# Shaping a nanobody against an HPt domain

The target was an HPt domain-containing protein from Piscirickettsiaceae, possibly a single domain of a longer chain. The site lay on its helices, where nonpolar L33, P34, I37, L41 and L94 mixed with charged E45, E98, K99 and E105.

Target sequence: MTHPTLEKPTLDELFELLDGDLDAILTPFLEQLPKLINDILLGMEAQQAAAVFHAAHTLKSSAANIGGLQLSETSRQIEALGKADELDQVAPLLPQLEKQAADLEQAISDYMANR

Starting nanobody: EVQLVESGGGLVQAGGSLRLFCAASGFTFSYYRMAWLRQAPGKRREWVALIRLDGSTEYADSVKDRFTISRDNAKNTVSLQMNSLKPEDTAIYFCARVVLSEVDLWGQGTQVTVSS

This is the structural model for those sequences.
Amino acid sequence: MTHPTLEKPTLDELFELLDGDLDAILTPFLEQLPKLINDILLGMEAQQAAAVFHAAHTLKSSAANIGGLQLSETSRQIEALGKADELDQVAPLLPQLEKQAADLEQAISDYMANR
Amino acid sequence: EVQLVESGGGLVQAGGSLRLFCAASGFTFSYYRMAWLRQAPGKRREWVALIRLDGSTEYADSVKDRFTISRDNAKNTVSLQMNSLKPEDTAIYFCARVVLSEVDLWGQGTQVTVSS
Repeated sequence: MTHPTLEKPTLDELFELLDGDLDAILTPFLEQLPKLINDILLGMEAQQAAAVFHAAHTLKSSAANIGGLQLSETSRQIEALGKADELDQVAPLLPQLEKQAADLEQAISDYMANR
Repeated sequence: EVQLVESGGGLVQAGGSLRLFCAASGFTFSYYRMAWLRQAPGKRREWVALIRLDGSTEYADSVKDRFTISRDNAKNTVSLQMNSLKPEDTAIYFCARVVLSEVDLWGQGTQVTVSS
């Protein structure tokens, strides 16, 4: 099944639960997103499978929590490859990871601007 | 050593052209977005042009159709072709390594001065 960039029903539910204060969830995520991507890249540069695994694990969970299921799925694949010490198979996923992260960042920004 | 080194700045008359170059070293260049930003006197640093991993580009409205960013992953370089220069383009131009929308590494900057 192909996921959309951002699951709007997930964000709508969070909006209701937080009494309209989505910034408390979305702003920290937007701040962390480039850092988590960079941690994966630095782990690849250093060939440190554990670093790649840990950053991908965090990104998988953080993205899923706000409805970023495309990015979460790619992060899960990178997490599994890092756990298996298969970093050569992570490298070809990096362009997809970067694009999905950029698309999610834009979709969140659009959602926040139009609510 | 991880670094970005800009070159190609200078003085040019309005309507002229310049080409800026940025040499990257010490990291896997193809993993990152690359960008040019600029800072004019008395103003905040602003995005000028961005080039993504797949080669797609984005430009500030003020430079669109006049500036062209390009990258050469084999040579670890990014360049900015600047045509039809205006006095308003006078600024220090910075090469930047970018992760998503965040600058991760700055060059030292190169001065571009456009006279009337």

Residues are numbered sequentially along each chain, without an antibody scheme. All structures and effects on binding were computed, not measured.

## CDR1 and its neighbouring loops

Y31->F with L53->S made the nanobody less likely to bind, by the model. Binder F31 kept the tyrosine's contacts with target E45 and L94 but lost L41, and the short serine only grazed target E98, where leucine had packed. The start remained the working design.

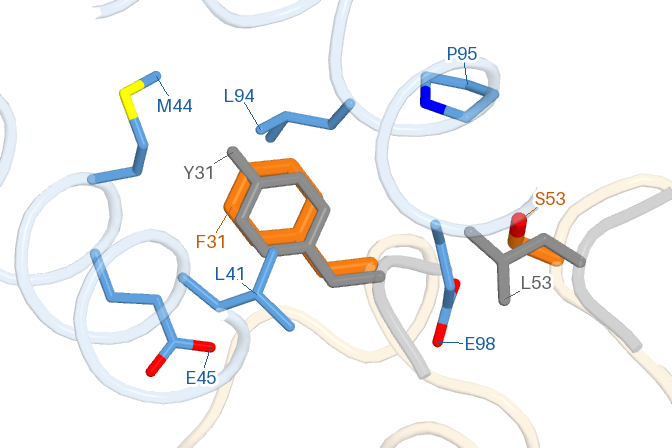
Y31->F and L53->S near target L41, E45, L94 and E98, with old side chains gray, new ones orange and target residues blue. The close-ups each come from a single predicted structure, whose polar contacts are dashed; the text follows the consensus of the predictions, so the two can differ.

Y31->F with V98->A was predicted to be far less likely to bind. No reliable pose emerged. Only a hydroxyl and some bulk had been removed, and binder V98 had no steady target contact, so the contacts did not explain the drop.

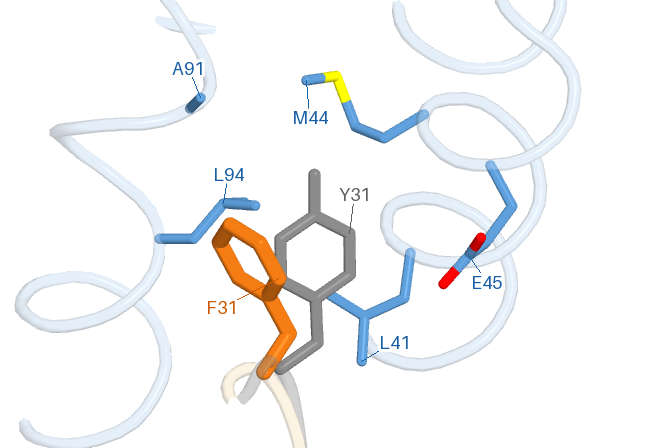
Y31->F, overlaid on the earlier pose, near target L41, E45 and L94.

L53->N and V99->F sharply lowered the modelled chance of binding and left the pose unresolved. Binder V99 had fitted against target P34, I37 and N38, where a ring may have been too large, though asparagine also replaced the leucine resting on target E98.

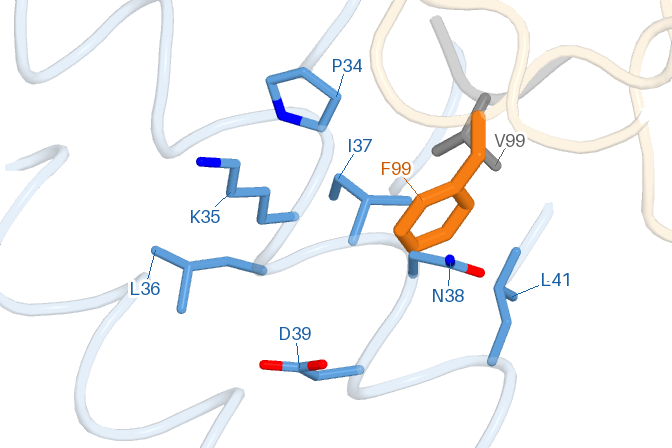
V99->F, overlaid on the earlier pose, near target P34, I37 and N38.

With L53->F and L100->S, binding became far less likely in the model, which found no dependable pose. Binder L100 had covered target L33, P34, A101 and A102. A small polar serine would probably leave that oily patch exposed, although the new ring near target E98 may also have mattered.

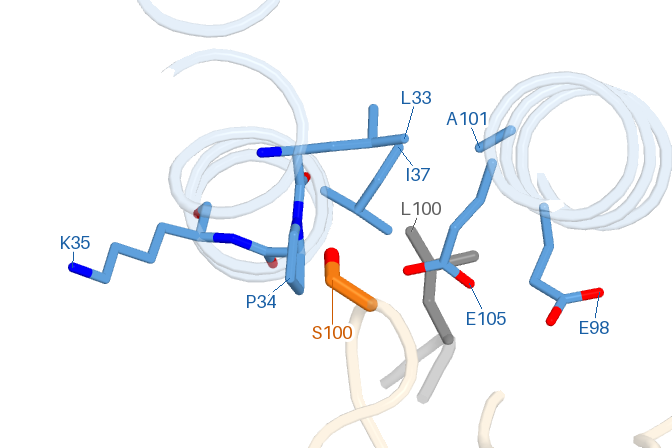
L100->S, overlaid on the earlier pose, near target L33, P34 and A101.

F27->W plus T28->D also left binding much less likely by prediction, with no settled pose. Binder T28 had hydrogen-bonded to target E45, which F27 only brushed. Aspartate would bring a negative charge up to that glutamate, a plausible source of repulsion.

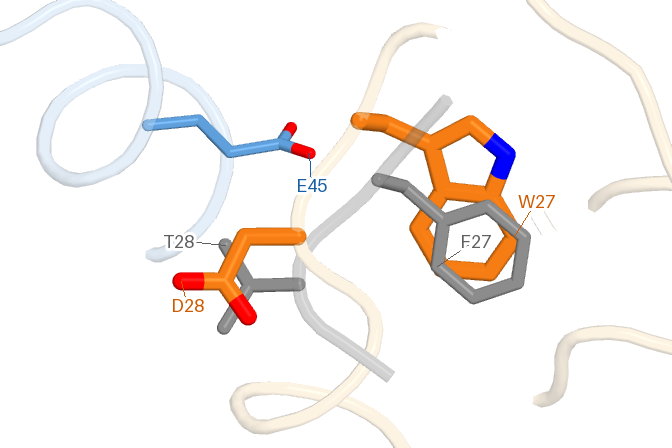
T28->D and F27->W beside target E45.

Y31->R and R33->K gave a design the model found far less likely to bind and could not place confidently. The binder lost its ring against target L41, E45 and L94, and lysine may not have reproduced the arginine's salt bridge to target E98.

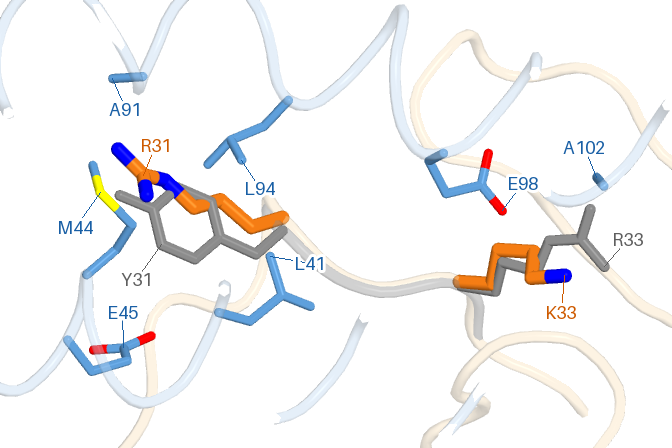
Y31->R and R33->K, overlaid on the earlier pose, near target L41, L94 and E98.

## Around target E98 and along CDR3

R33->A with L53->S was more likely to bind, by the model, and became the working design. The salt bridge to target E98 disappeared, but binder A33 made a backbone hydrogen bond to it, S53 bonded through backbone and side chain, and R52 packed against it. Since S53 had hardly reached E98 while R33 was present, removing the long arginine may have let CDR2 settle closer.

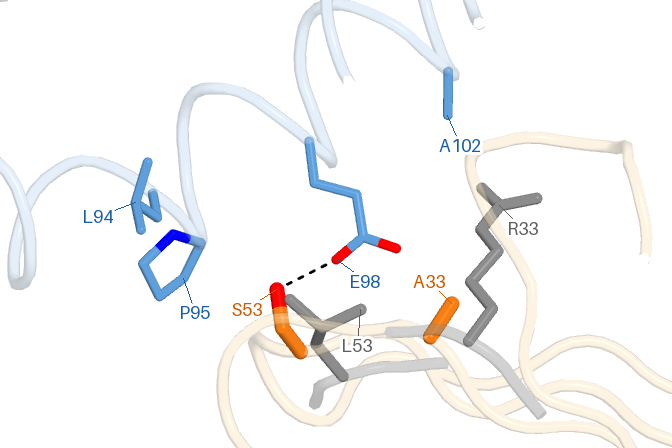
L53->S and R33->A around target P95 and E98.

Y31->F, E102->V and D104->T raised the predicted likelihood of binding again, and all were kept. Binder F31 lay on target M44, E45 and L94 as tyrosine had, V102 stayed on target P34, and T104 still skimmed target N38. Binder Y32 gained a hydrogen bond to E45. Shedding two acidic side chains may have suited this acidic target, but no change could be credited alone.

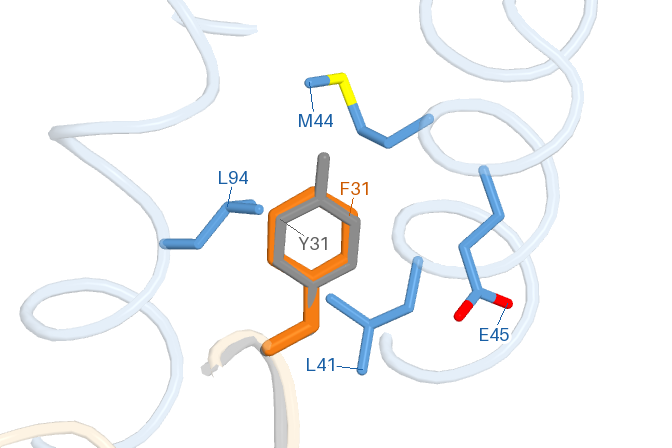
Y31->F against target L41, M44, E45 and L94.

V98->A with S101->R came out more likely to bind in the model and was carried forward. Neither new side chain touched the target steadily, and the serine's faint contact with target E105 was gone. Binder L100 regained target I37, so the benefit may have been indirect. V98->A had earlier accompanied a large drop, which suggested that context mattered.

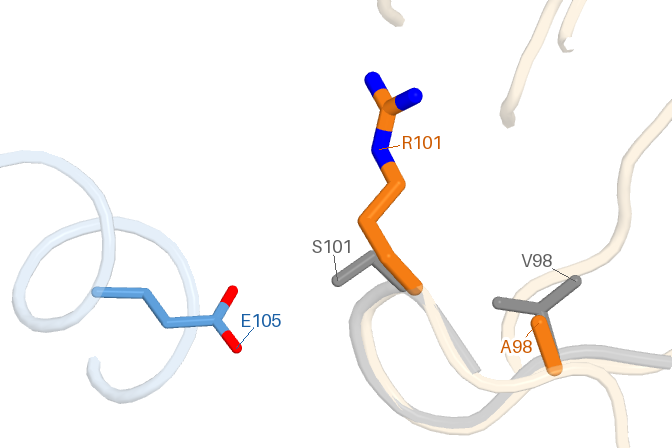
S101->R and V98->A, shown with target E105.

## The aromatic pair and the nonpolar patch

Y32->E and D54->R made binding far less likely by prediction, and no trustworthy pose remained. Binder Y32 had packed on target L41 and hydrogen-bonded to E45, whereas glutamate would be expected to repel E45. The arginine, replacing a residue that grazed target P95 and K99, risked repelling K99.

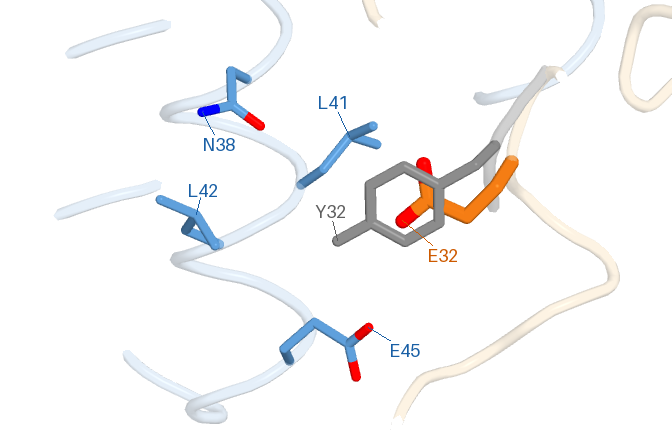
Y32->E, overlaid on the earlier pose, near target L41 and E45.

The model judged F31->L, V102->Q and T104->S less likely to bind. Binder L31 only brushed target M44, E45 and L94, suggesting that this surface needed a broad ring. Binder Q102 still packed on target P34, while S104 lost the light touch on target N38.

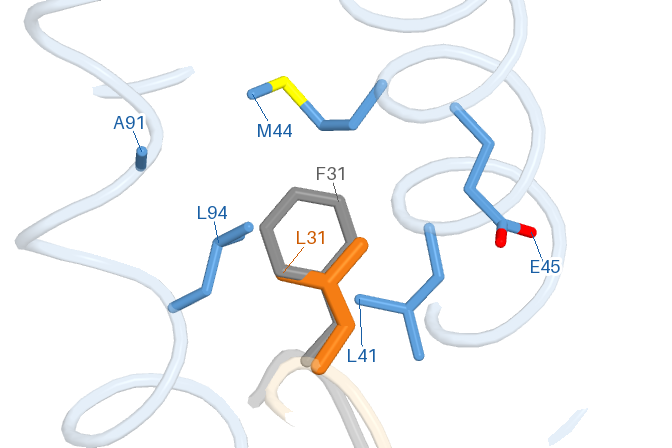
F31->L near target M44, E45 and L94.

D54->I with L100->Y was far less likely to bind, by the model. Yet binder I54 packed on target P95 and K99, and Y100 added target E105 to the leucine's contacts. The larger ring may have shifted the fit, since binder F31 lost its packing on target E45 and R52 lost K99.

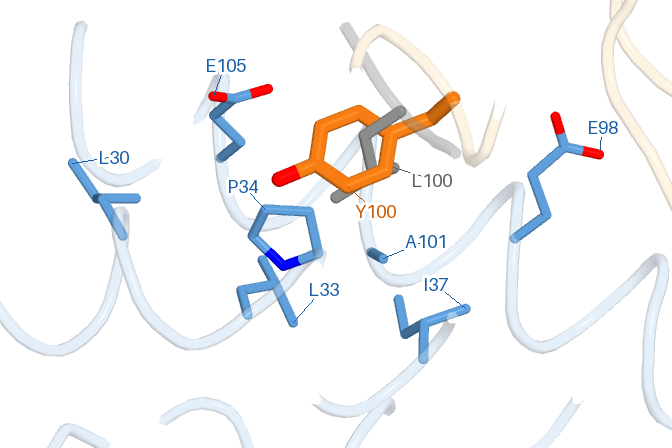
L100->Y among target L33, P34, I37, A101 and E105.

For F31->Y, S53->V and L100->F, the predicted chance of binding fell steeply. Binder Y31 added target L41, but V53 traded hydrogen bonds with target E98 for packing on P95 and E98, and F100 reached target E105 while losing I37. Binder Y32 also lost its bond to target E45. Again, a ring at 100 seemed a poorer fit than leucine.

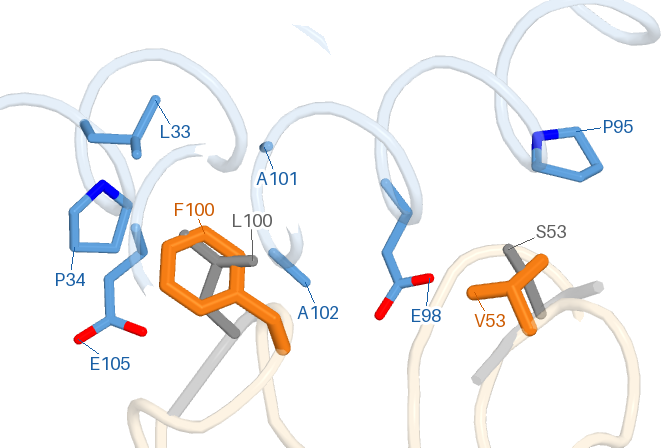
L100->F and S53->V near target L33, P34, E98 and E105.

## CDR2 and the edges of the site

Y32->F, R52->Y and S56->I left the design less likely to bind in the model. Lacking a hydroxyl, binder F32 could only pack on target L41 and E45. Binder Y52 kept target E98 and A102, but both it and I56 lost target K99. Removing the like-charge pairing of R52 with K99 apparently did not make up for these losses.

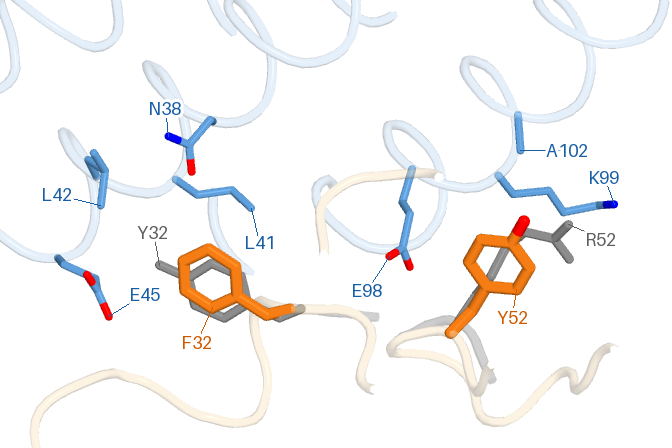
Y32->F and R52->Y near target L41, E45, E98 and K99.

S30->E, F31->Y and S53->L produced a design about as likely to bind, by the model, and the working design stayed. Position 30 still had no steady contact, and binder Y31 matched the phenylalanine's contacts. Binder L53 kept the backbone bond to target E98 and packed on L94, P95 and E98, perhaps offsetting the lost side-chain bond.

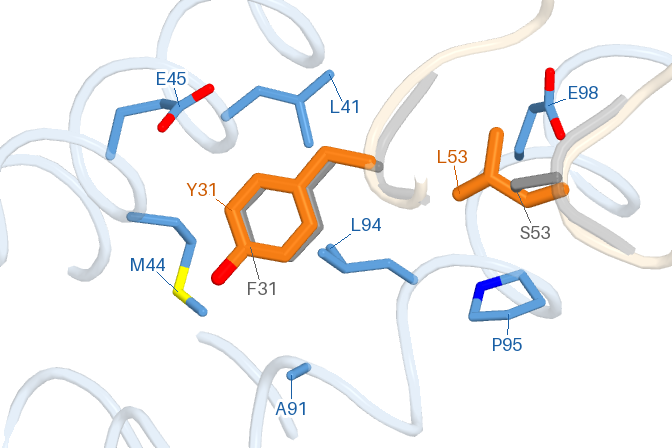
F31->Y and S53->L near target E45, L94, P95 and E98.

After S56->D and V102->P, binding was predicted to be less likely. Binder D56 formed a salt bridge with target K99 where serine had packed, but R52 lost its packing there. Binder P102 kept target P34, though its rigid backbone may have strained CDR3.

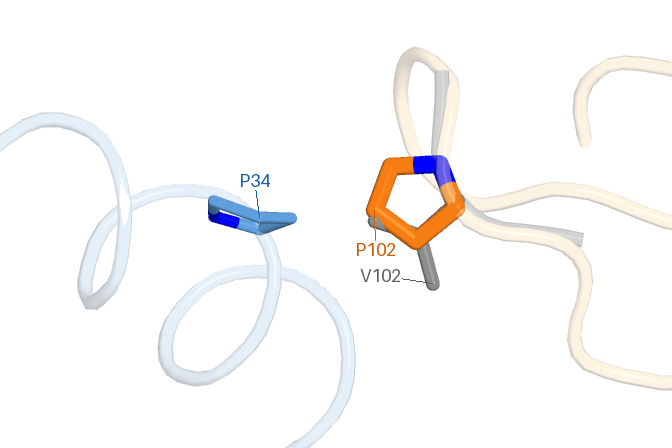
V102->P beside target P34.

Y32->M, A33->R and R52->H made the nanobody much less likely to bind in the model. Binder M32 packed on target L41, L42 and E45 without the tyrosine's hydrogen bond, and H52 lost steady contact altogether. R33, like the alanine, hardly touched target E98, while S53 lost its bonds there, consistent with arginine crowding this spot. New bonds from binder S30 and F31 to target E45 apparently did not compensate.

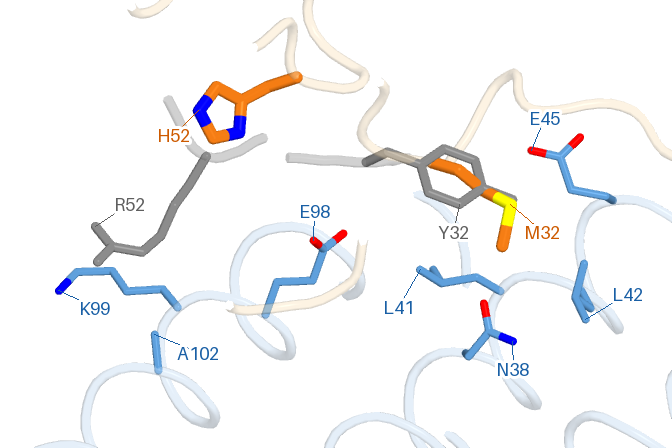
Y32->M and R52->H near target L41, E45, E98 and K99.

Y32->E with V99->I was far less likely to bind by prediction, and its pose was undetermined. Glutamate again threatened to repel target E45, so the effect of isoleucine's extra bulk against target P34, I37 and N38 could not be separated.

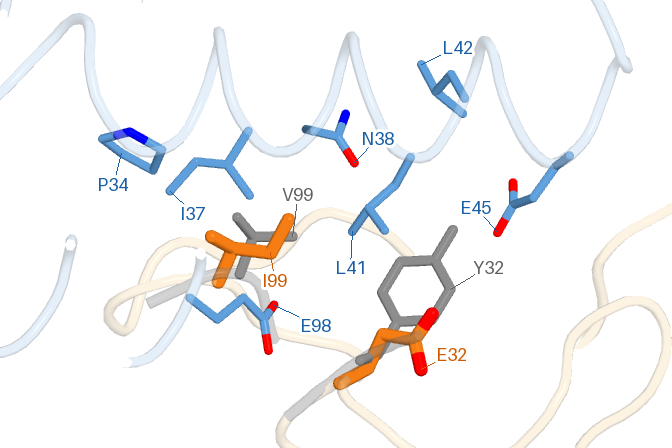
V99->I and Y32->E, overlaid on the earlier pose, near target P34, I37, L41 and E45.

## The whole interface

The best design carried Y31->F, R33->A, L53->S, V98->A, S101->R, E102->V and D104->T. By the model, it was far more likely to bind than the start, and its interface was confidently placed.

Final nanobody: EVQLVESGGGLVQAGGSLRLFCAASGFTFSFYAMAWLRQAPGKRREWVALIRSDGSTEYADSVKDRFTISRDNAKNTVSLQMNSLKPEDTAIYFCARAVLRVVTLWGQGTQVTVSS

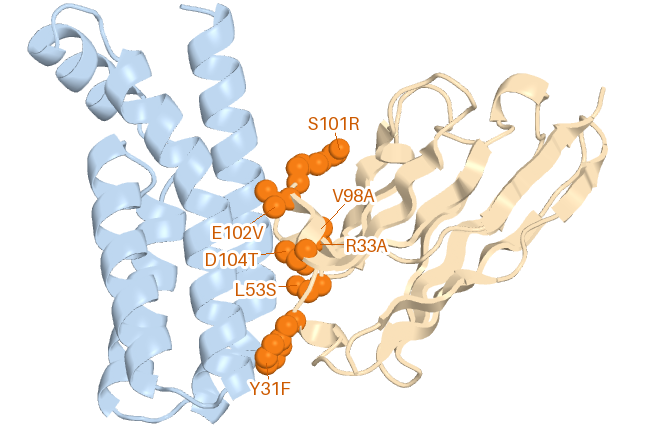
The final complex, with the target pale blue, the binder pale orange and changed side chains as orange spheres.

Changes always came in groups, so preferences at single positions were inferences. In CDR1, the predictions favored T28 and Y32 hydrogen-bonding to target E45, with an aromatic ring at 31 over target M44 and L94. Around target E98 they favored a small residue at binder 33, arginine at 52, and serine or leucine at 53, holding a backbone hydrogen bond. In CDR3 they favored medium-sized aliphatic side chains: V99 against target P34, I37 and N38, L100 on the patch around target L33 and A101, and V102 on target P34.

The predictions disfavored acidic residues at binder 28 or 32, rings at 99 or 100, and serine at 100. Extra contacts or a new salt bridge did not by themselves make a design more likely to bind in the model.